# Substitutions in a minibinder against an SCP2 domain-containing protein

The target is an SCP2 domain-containing protein from Chromadorea.

Target sequence: MMRDRAGKPKKTGSKSKSWDIDKKDRNREKTETETKDVVKQNPDAARSVKASVLYVITQNGKEAGKFTLDLKNEPFSVYQGDVKNGEKPTATVTVDDEDFVKIASGQLAPQKALMSGKLKVKGNVMVLQKLQGVMEKQKSKL

Starting binder sequence: SNSSSSSSTIASLFFAILIQILLEILENGNPEDKEMIKLILRILRRIAGRHSPKARREIDEIERKIDEGASAEEIYELMESVRERFRRS

Predicted structure:
């Protein structure tokens, strides 16, 4: 029953546009703010990647976990495990968890990791270049 | 710090990716995923600890709350608080 409240709702005795004001409803504002977050402000660039990347994290040479970043199928997603529906990833990146932390924290440049063999890539390596470009555009706009 | 470089943006992206995976595991409740949860938390703790010792301790507290059965929504809010540190400092 929501004829009330509060602040939200449509209650206002004159509920004419109270819906709009209360539409600061967190969900809508969060969605618009989220545009600046993960997938980011430049969705056209992310849409241009058109690929899925499987990340395989190892510990002492053994697989410890894996997750998929899917920029091939909308809505874009990230999830545990292999690419869904039996699809093959466009690229597979294998990296030790300690090196992943260094790359993620900015202590090891991704290209240096690739050249030294700490990032092993199977499949279409051009996808990683596209992905890096998306990340750079996201930062330069905001 | 000394750089508002692309390294910071990359760290924020991977942190968000790992949090999303963690939340999905917590919502779907698969017990065999305990090793994946431990891996994710280990990585998150090390990334956060490079930023500050306080952020690392916050991840440790989050792990305790996961062990106590906290909901995915509660964990999301706690992780967002940690992630905001990376954006502001």
């Amino acid at each position: 029953m929501m004829r009330d409240r509060a602040g939200k709702p449509k209650k206002t005795g004159s509920k004419s546009k109270s819906w709009d004001i209360d539409k600061k409803d967190r969900n809508r504002e969060k969605t618009e703010t989220e545009t600046k977050d993960v997938v980011k402000q430049n969705p056209d660039a992310a849409r241009s990647v058109k690929a899925s990347v499987l990340y395989v994290i190892t510990q002492n040479g053994k697989e410890a976990g894996k997750f998929t970043l899917d920029l091939k199928n909308e809505p874009f997603s990230v999830y545990q495990g292999d690419v869904k529906n039996g699809e093959k990833p466009t690229a597979t990146v294998t990296v030790d968890d300690e090196d992943f932390v260094k790359i993620a924290s900015g202590q090891l440049a991704p290209q240096k990791a690739l050249m030294s063999g700490k990032l092993k890539v199977k499949g279409n390596v051009m996808v990683l270049q596209k992905l890096q470009g998306v990340m750079e555009k996201q930062k330069s706009k905001l | 710090s000394n750089s508002s470089s692309s390294s910071s943006t990359i760290a924020s992206l991977f942190f968000a990716i790992l949090i999303q995976i963690l939340l999905e595991i917590l919502e779907n409740g698969n017990p065999e995923d305990k090793e994946m949860i431990k891996l994710i938390l280990r990585i998150l703790r090390r990334i956060a600890g490079r930023h500050s010792p306080k952020a690392r301790r916050e991840i440790d507290e989050i792990e305790r709350k996961i062990d106590e059965g906290a909901s995915a929504e509660e964990i999301y809010e706690l992780m967002e608080s940690v992630r905001e540190r990376f954006r502001r400092s």

All structures and binding outcomes here are computational predictions, and none has been measured.

1. The first variant makes Ser8Leu in the binder's helix 1, where the serine has no consistent contact with the target. The result is a far poorer predicted binder than the starting design, which remains the incumbent. The model cannot place this variant with confidence, so there are no contacts to explain the loss.

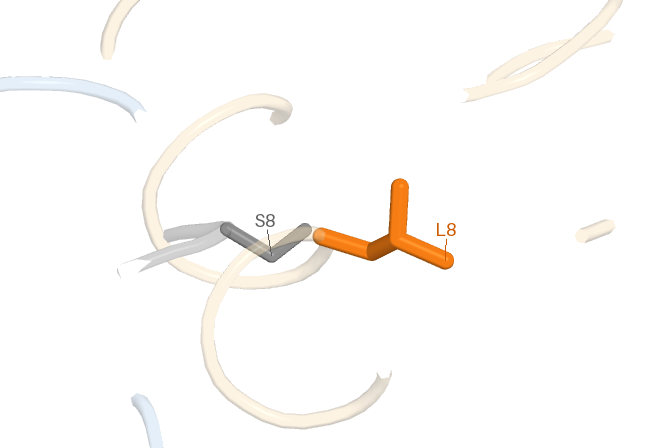
Ser8Leu, with the old side chain gray and the new one orange; target residues, blue in close-ups, are too distant to appear here. Only one of the repeated predictions is pictured each time, with dashes for its possible hydrogen bonds; a bond that most other predictions lack is treated as absent in the text.

2. Ser12Thr, a turn further along helix 1, replaces another serine without a steady target partner. By the model, this variant is much less likely to bind. No reliable pose emerges. Threonine's branched side chain may sit less comfortably in the helix, though that is only an inference from general chemistry.

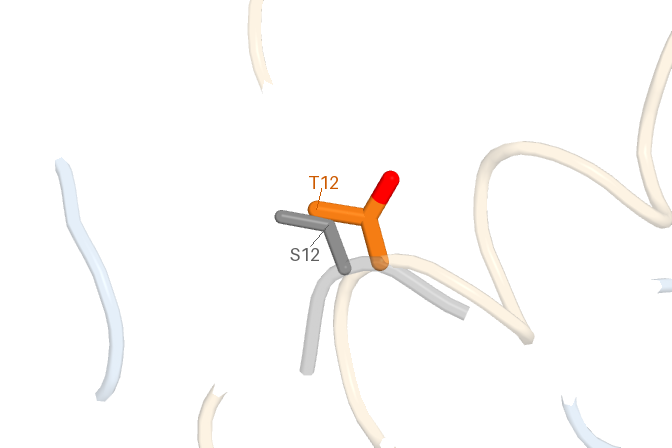
Ser12Thr, laid onto the earlier design's pose, with no target residue near enough to draw.

3. Ser6Lys in helix 1 comes with Arg50Lys and His51Phe in helix 2. Ser6 grazes target Lys139, Arg50 lies against target Gln107 and hydrogen-bonds to it, and His51 makes no lasting contact. Predicted binding is far poorer. The complex becomes too uncertain to interpret, and this variant alone cannot tell us which substitution is responsible.

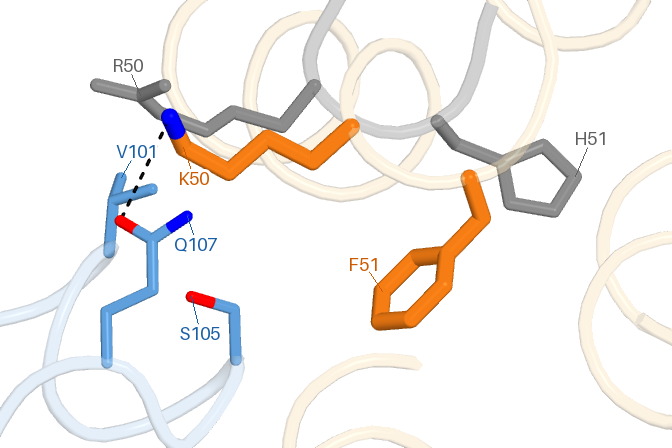
Arg50Lys and His51Phe with target Val101, Ser105 and Gln107.

4. Ser4Ala and Phe14Leu both fall in helix 1. Ser4 makes a backbone hydrogen bond to target Lys139, while Phe14 nestles against target Tyr55, Phe100 and Ala104. The model finds the variant much less likely to bind and offers no trustworthy pose. Since alanine retains the backbone groups, I suspect the loss of a ring from an aromatic patch, but the substitutions are not tested apart.

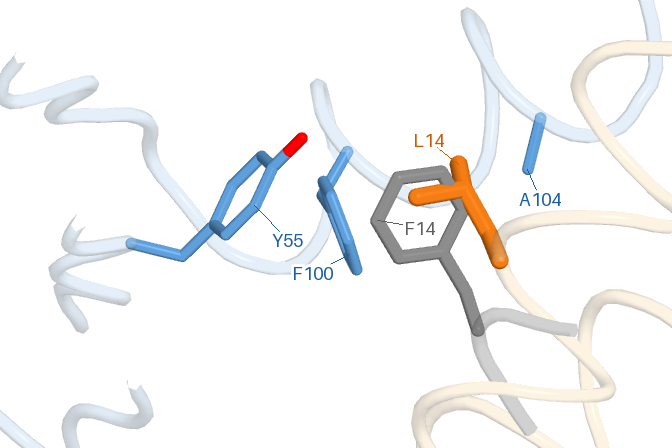
Phe14Leu with target Tyr55, Phe100 and Ala104.

5. Further along helix 1 come Ile17Thr, Gln20Tyr and Ile25Leu. Ile17 touches target Phe67 and Val78, Gln20 shares that valine, and Ile25 meets target Gln80. This is a poorer predicted binder than the incumbent. In a shifted pose, Tyr20 reaches target Asp37, Lys40, Leu69 and Val78, and Leu25 moves to target Tyr79, but Thr17 has no steady partner. Binder Ile21 also leaves target Tyr79 and Gln80. A smaller, polar residue facing a hydrophobic patch may cost more than the tyrosine adds.

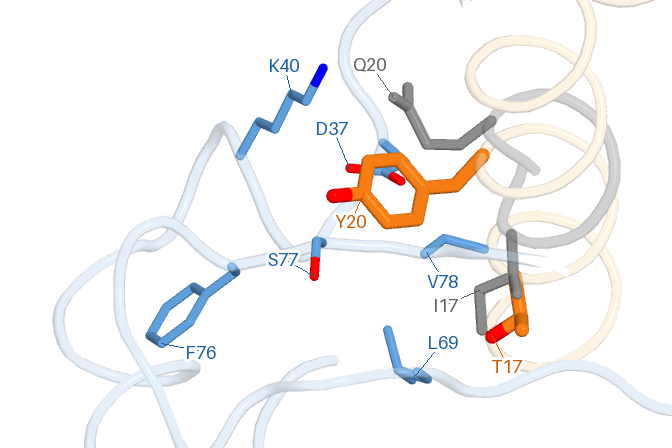
Gln20Tyr and Ile17Thr, with the old binder laid onto the new pose, near target Asp37, Lys40, Leu69 and Val78.

6. Leu18Met in helix 1 is paired with Asp33His in helix 2. Leu18 brushes target Phe67 and Phe100, and Asp33 hydrogen-bonds to target Gln80. Binding becomes far less likely in the model, with no dependable placement. Either a disturbed hydrogen bond or a more flexible side chain beside the aromatic rings could contribute.

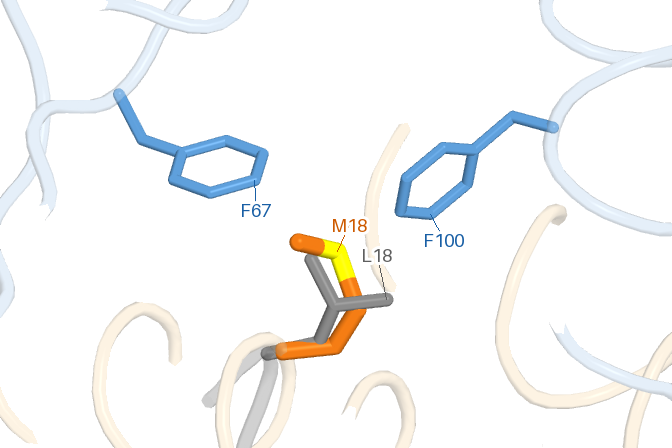
Leu18Met, laid onto the earlier design's pose, with target Phe67 and Phe100.

7. Arg50Lys now appears alone, replacing the helix 2 arginine that hydrogen-bonds to target Gln107. It makes a poorer predicted binder, so the starting design stays. Lys50 rests against target Val101, Ser105 and Gln107, but the hydrogen bond is gone. Arginine's broad guanidinium group probably offers a bonding geometry that lysine's amine does not reproduce here.

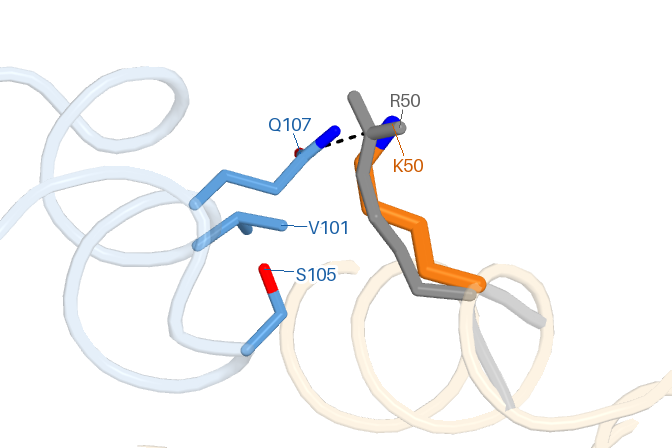
Arg50Lys, with the old binder laid onto the new pose, beside target Val101, Ser105 and Gln107.

8. Thr9Gly and Leu13Phe sit a turn apart in helix 1, where Leu13 contacts target Met135 and Thr9 only skims it. The variant is much more likely to bind, by the model, and becomes the incumbent. Phe13 spans target Val38, Leu69, Leu131, Met135 and Gln138, while Gly9 lightly touches the last two. The ring seems to fill a mostly hydrophobic pocket that leucine leaves partly empty, although glycine may also help by making room.

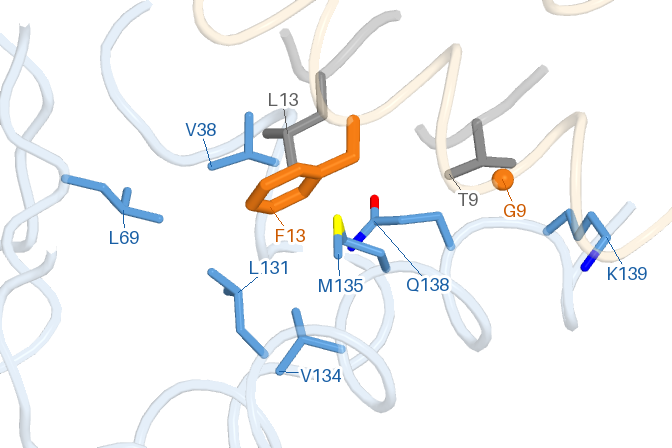
Leu13Phe and Thr9Gly with target Val38, Leu69, Leu131, Met135 and Gln138.

9. Glu24Met and Glu27Ala in helix 1 accompany Leu39Ile in helix 2. Glu24 grazes target Val78 and Tyr79, Glu27 has no regular partner, and Leu39 covers target Ile57, Ala64 and Gly65. Together they give a far poorer predicted binder. Met24 settles on target Tyr79, Ala27 stays free, and Ile39 loses target Gly65. The pose also moves, separating binder Phe13 from target Val38. Isoleucine's different branching might fit the target's strands less well, but its effect is not isolated.

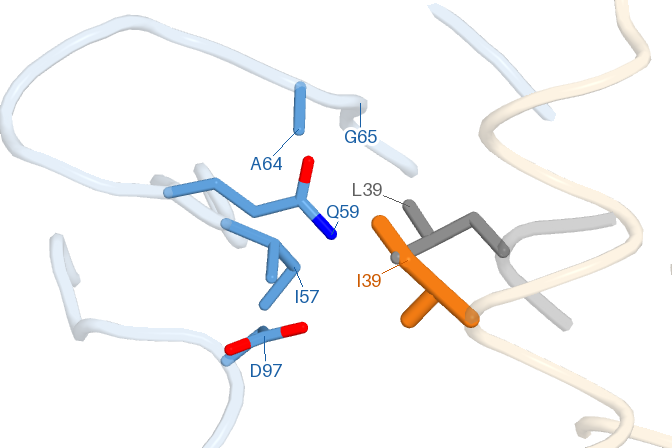
Leu39Ile with target Ile57, Ala64 and Gly65.

10. Ser6Lys is tried by itself, at a helix 1 position with no stable target contact in the incumbent. The model rates it more likely to bind, and it is carried forward. Lys6 lies against target Glu136, while binder Ser7 and Ile10 gain contact with target Gly106, Ser7 hydrogen-bonding to its backbone. Complementary charge plausibly helps seat this end of the helix, though no salt bridge is seen. Suspicion for variant 3 thus shifts toward its other substitutions, allowing for the different background.

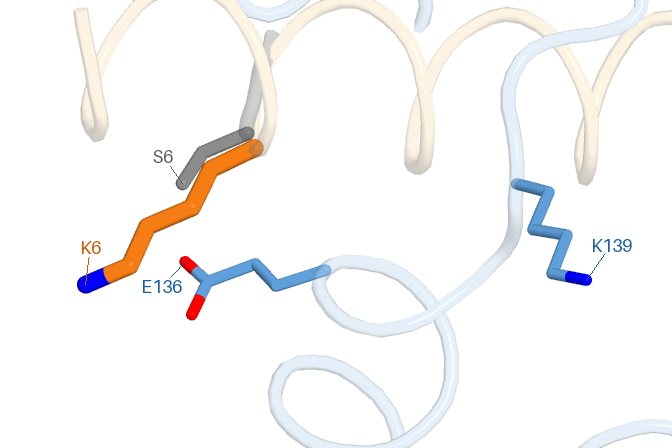
Ser6Lys with target Glu136 and Lys139.

11. The next variant combines Ile10Val in helix 1 with Arg83Pro in helix 4. Ile10 touches target Ala104, Gly106, Met135 and Glu136, and Arg83 leans on target Glu34. It is a poorer predicted binder. Val10 loses target Gly106 but preserves a backbone hydrogen bond with target Met135, and Pro83 only brushes target Glu34 and Lys141. Binder Arg87 loses its salt bridge to target Asp37, and binder Ser89 its hydrogen bond to target Lys141. Proline may distort helix 4, and the smaller valine may add to the cost.

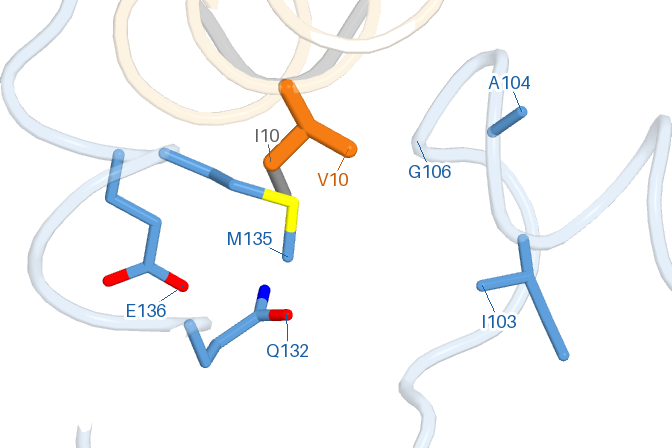
Ile10Val with target Ala104, Gly106, Met135 and Glu136.

12. Pro31Val in helix 2 joins Arg83Asn and Phe86Asn in helix 4. Pro31 has no steady partner, Arg83 meets target Glu34, and Phe86 rests on target Lys141 and Leu142. The model judges this variant less likely to bind. Neither Val31 nor Asn83 engages the target, and Asn86 scarcely reaches the ring's former partners. Short polar side chains probably cannot cover this surface, although binder Ser7 and Ile10 also lose target Gly106.

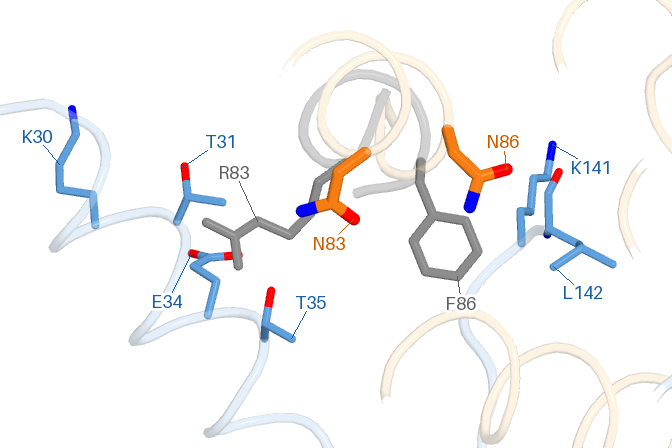
Arg83Asn and Phe86Asn with target Glu34, Lys141 and Leu142.

13. Ser5Arg, Ser7Ala and Glu27Ala all lie in helix 1. Ser5 has no consistent contact, Ser7 hydrogen-bonds to the backbone of target Gly106, and Glu27 now touches target Trp19. The variant is a better predicted binder and takes over as incumbent. Arg5 finds no steady partner, Ala7 touches Gly106 without the hydrogen bond, and Ala27 skims target Asp20 and Lys24. Binder Arg42 even loses its salt bridge to target Asp97, so the contacts do not explain the gain. Alanine's preference for helices is one possible reason.

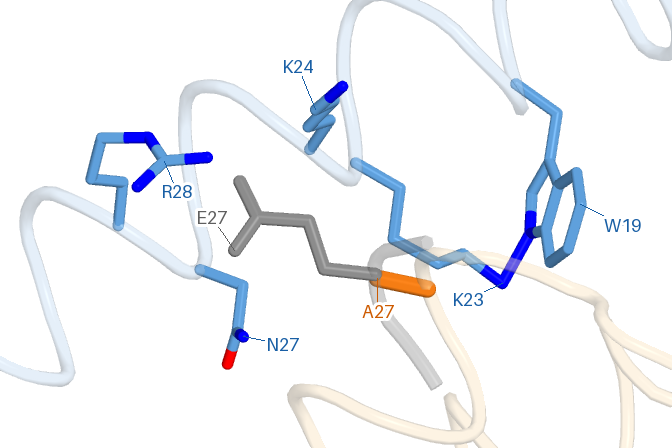
Glu27Ala with target Trp19, Lys23 and Lys24.

14. Phe15Trp and Ile25Val in helix 1 are combined with Ala72Ser in helix 4. Phe15 contacts target Leu142, Ile25 meets target Gln80, and Ala72 grazes target Trp19. By the model, binding is less likely than for the incumbent. Trp15 and Val25 keep their partners, while Ser72 has none. The pose shifts, however, pulling binder Ile10 off target Ala104 and Gly106 and breaking the backbone hydrogen bond between binder Ala11 and target Ala104. This reseating of helix 1 may underlie the decline.

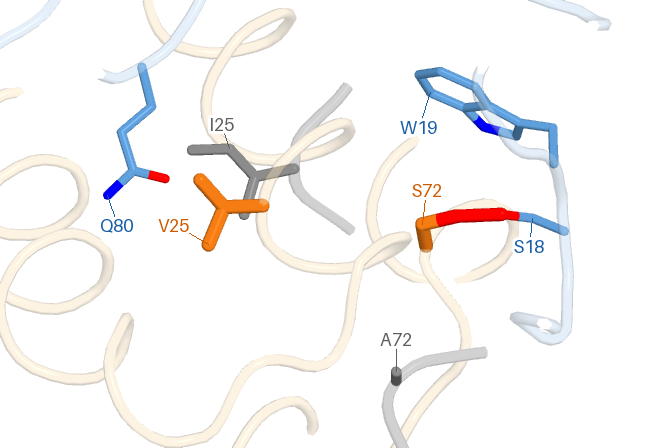
Ala72Ser and Ile25Val, with the old binder laid onto the new pose, near target Ser18, Trp19 and Gln80.

15. Helix 4 receives Ala72Met, Arg83Lys and Phe86Trp. Ala72 just reaches target Trp19, Arg83 now lies against the like-charged target Lys30, and Phe86 contacts target Lys141 and Leu142. The predicted likelihood of binding is essentially unchanged, and the incumbent stays. Met72 makes no lasting contact, Lys83 turns to target Glu34, and Trp86 keeps the phenylalanine's partners. Preserving a long basic side chain and an aromatic ring may be enough here.

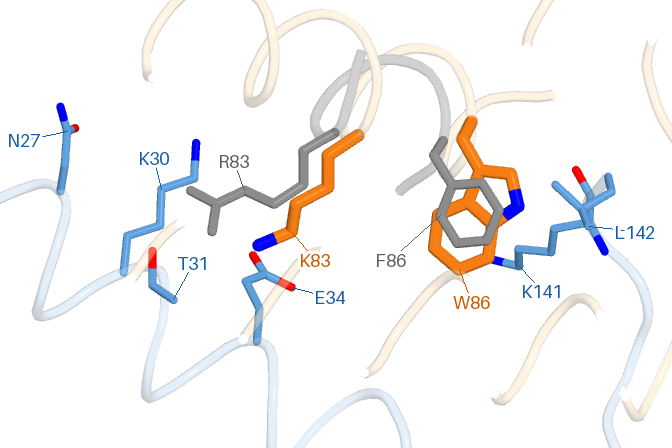
Arg83Lys and Phe86Trp with target Lys30, Glu34, Lys141 and Leu142.

16. Ile17Val in helix 1 comes with Glu35Arg in helix 2. Ile17 sits on target Val78, and Glu35 has no regular target contact. The pair yields a poorer predicted binder. Val17 touches target Phe67 as well as Val78, and Arg35 brushes target Ala64. Despite some gains elsewhere, binder Ile10, Phe13 and His51 lose their respective links to target Gly106, Leu131 and Ser105. Those losses may matter, but the contacts give no clear cause.

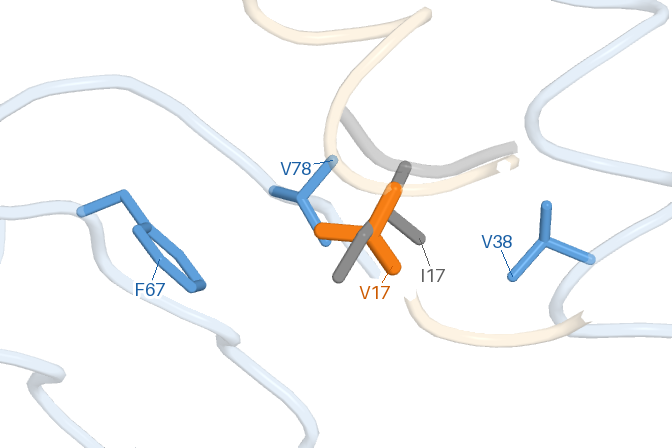
Ile17Val with target Val38, Phe67 and Val78.

The best design overall is variant 13, which carries Ser5Arg, Ser6Lys, Ser7Ala, Thr9Gly, Leu13Phe and Glu27Ala. It is a far better predicted binder than the starting design, and its interface is modelled with confidence.

Final binder sequence: SNSSRKASGIASFFFAILIQILLEILANGNPEDKEMIKLILRILRRIAGRHSPKARREIDEIERKIDEGASAEEIYELMESVRERFRRS

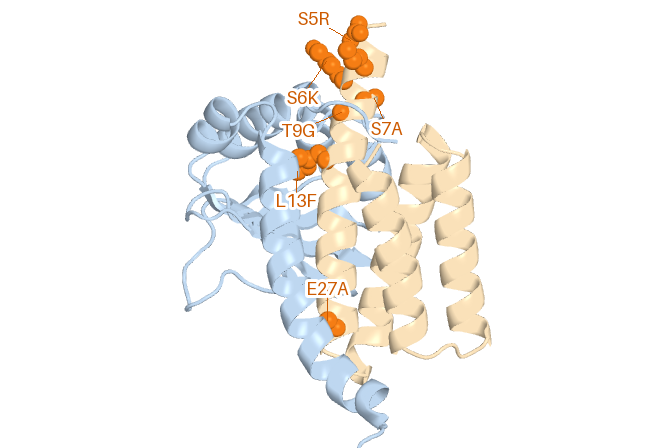
The whole final complex, with the target pale blue, the binder pale orange and the side chains that differ from the start as orange spheres.

The predictions favor a binder whose helix 1 presents a bulky hydrophobic face. Phe13, introduced with Gly9 in the largest gain, occupies the pocket around target Val38, Leu69, Leu131 and Met135, and Phe14 meets target Tyr55 and Phe100. Isoleucines complete the face, with Ile10 between target Ala104 and Met135, and Ile17 and Ile21 on target Val78. Lysine at binder position 6, beside target Glu136, is the only gain traced to a single substitution.

On helix 2, the favored design keeps Leu39 on target Ile57 and Ala64, Ile43 on target Phe100 and Val101, and Arg46 paired with target Glu98. Asp33 and Arg50 hydrogen-bond to target Gln80 and Gln107 respectively, and arginine is preferred to lysine at 50. Helix 4 appears to tolerate substitutions that leave position 83 long and basic and position 86 aromatic.

The predictions argue against leucine at binder position 8 and threonine at 12, at least in the starting design, so a residue without target contacts is not necessarily free to change. More tentatively, since these substitutions come in groups, they disfavor shrinking Ile10, Phe14 or Ile17, changing the branching of Leu39, and placing proline or short polar residues on the contact face of helix 4.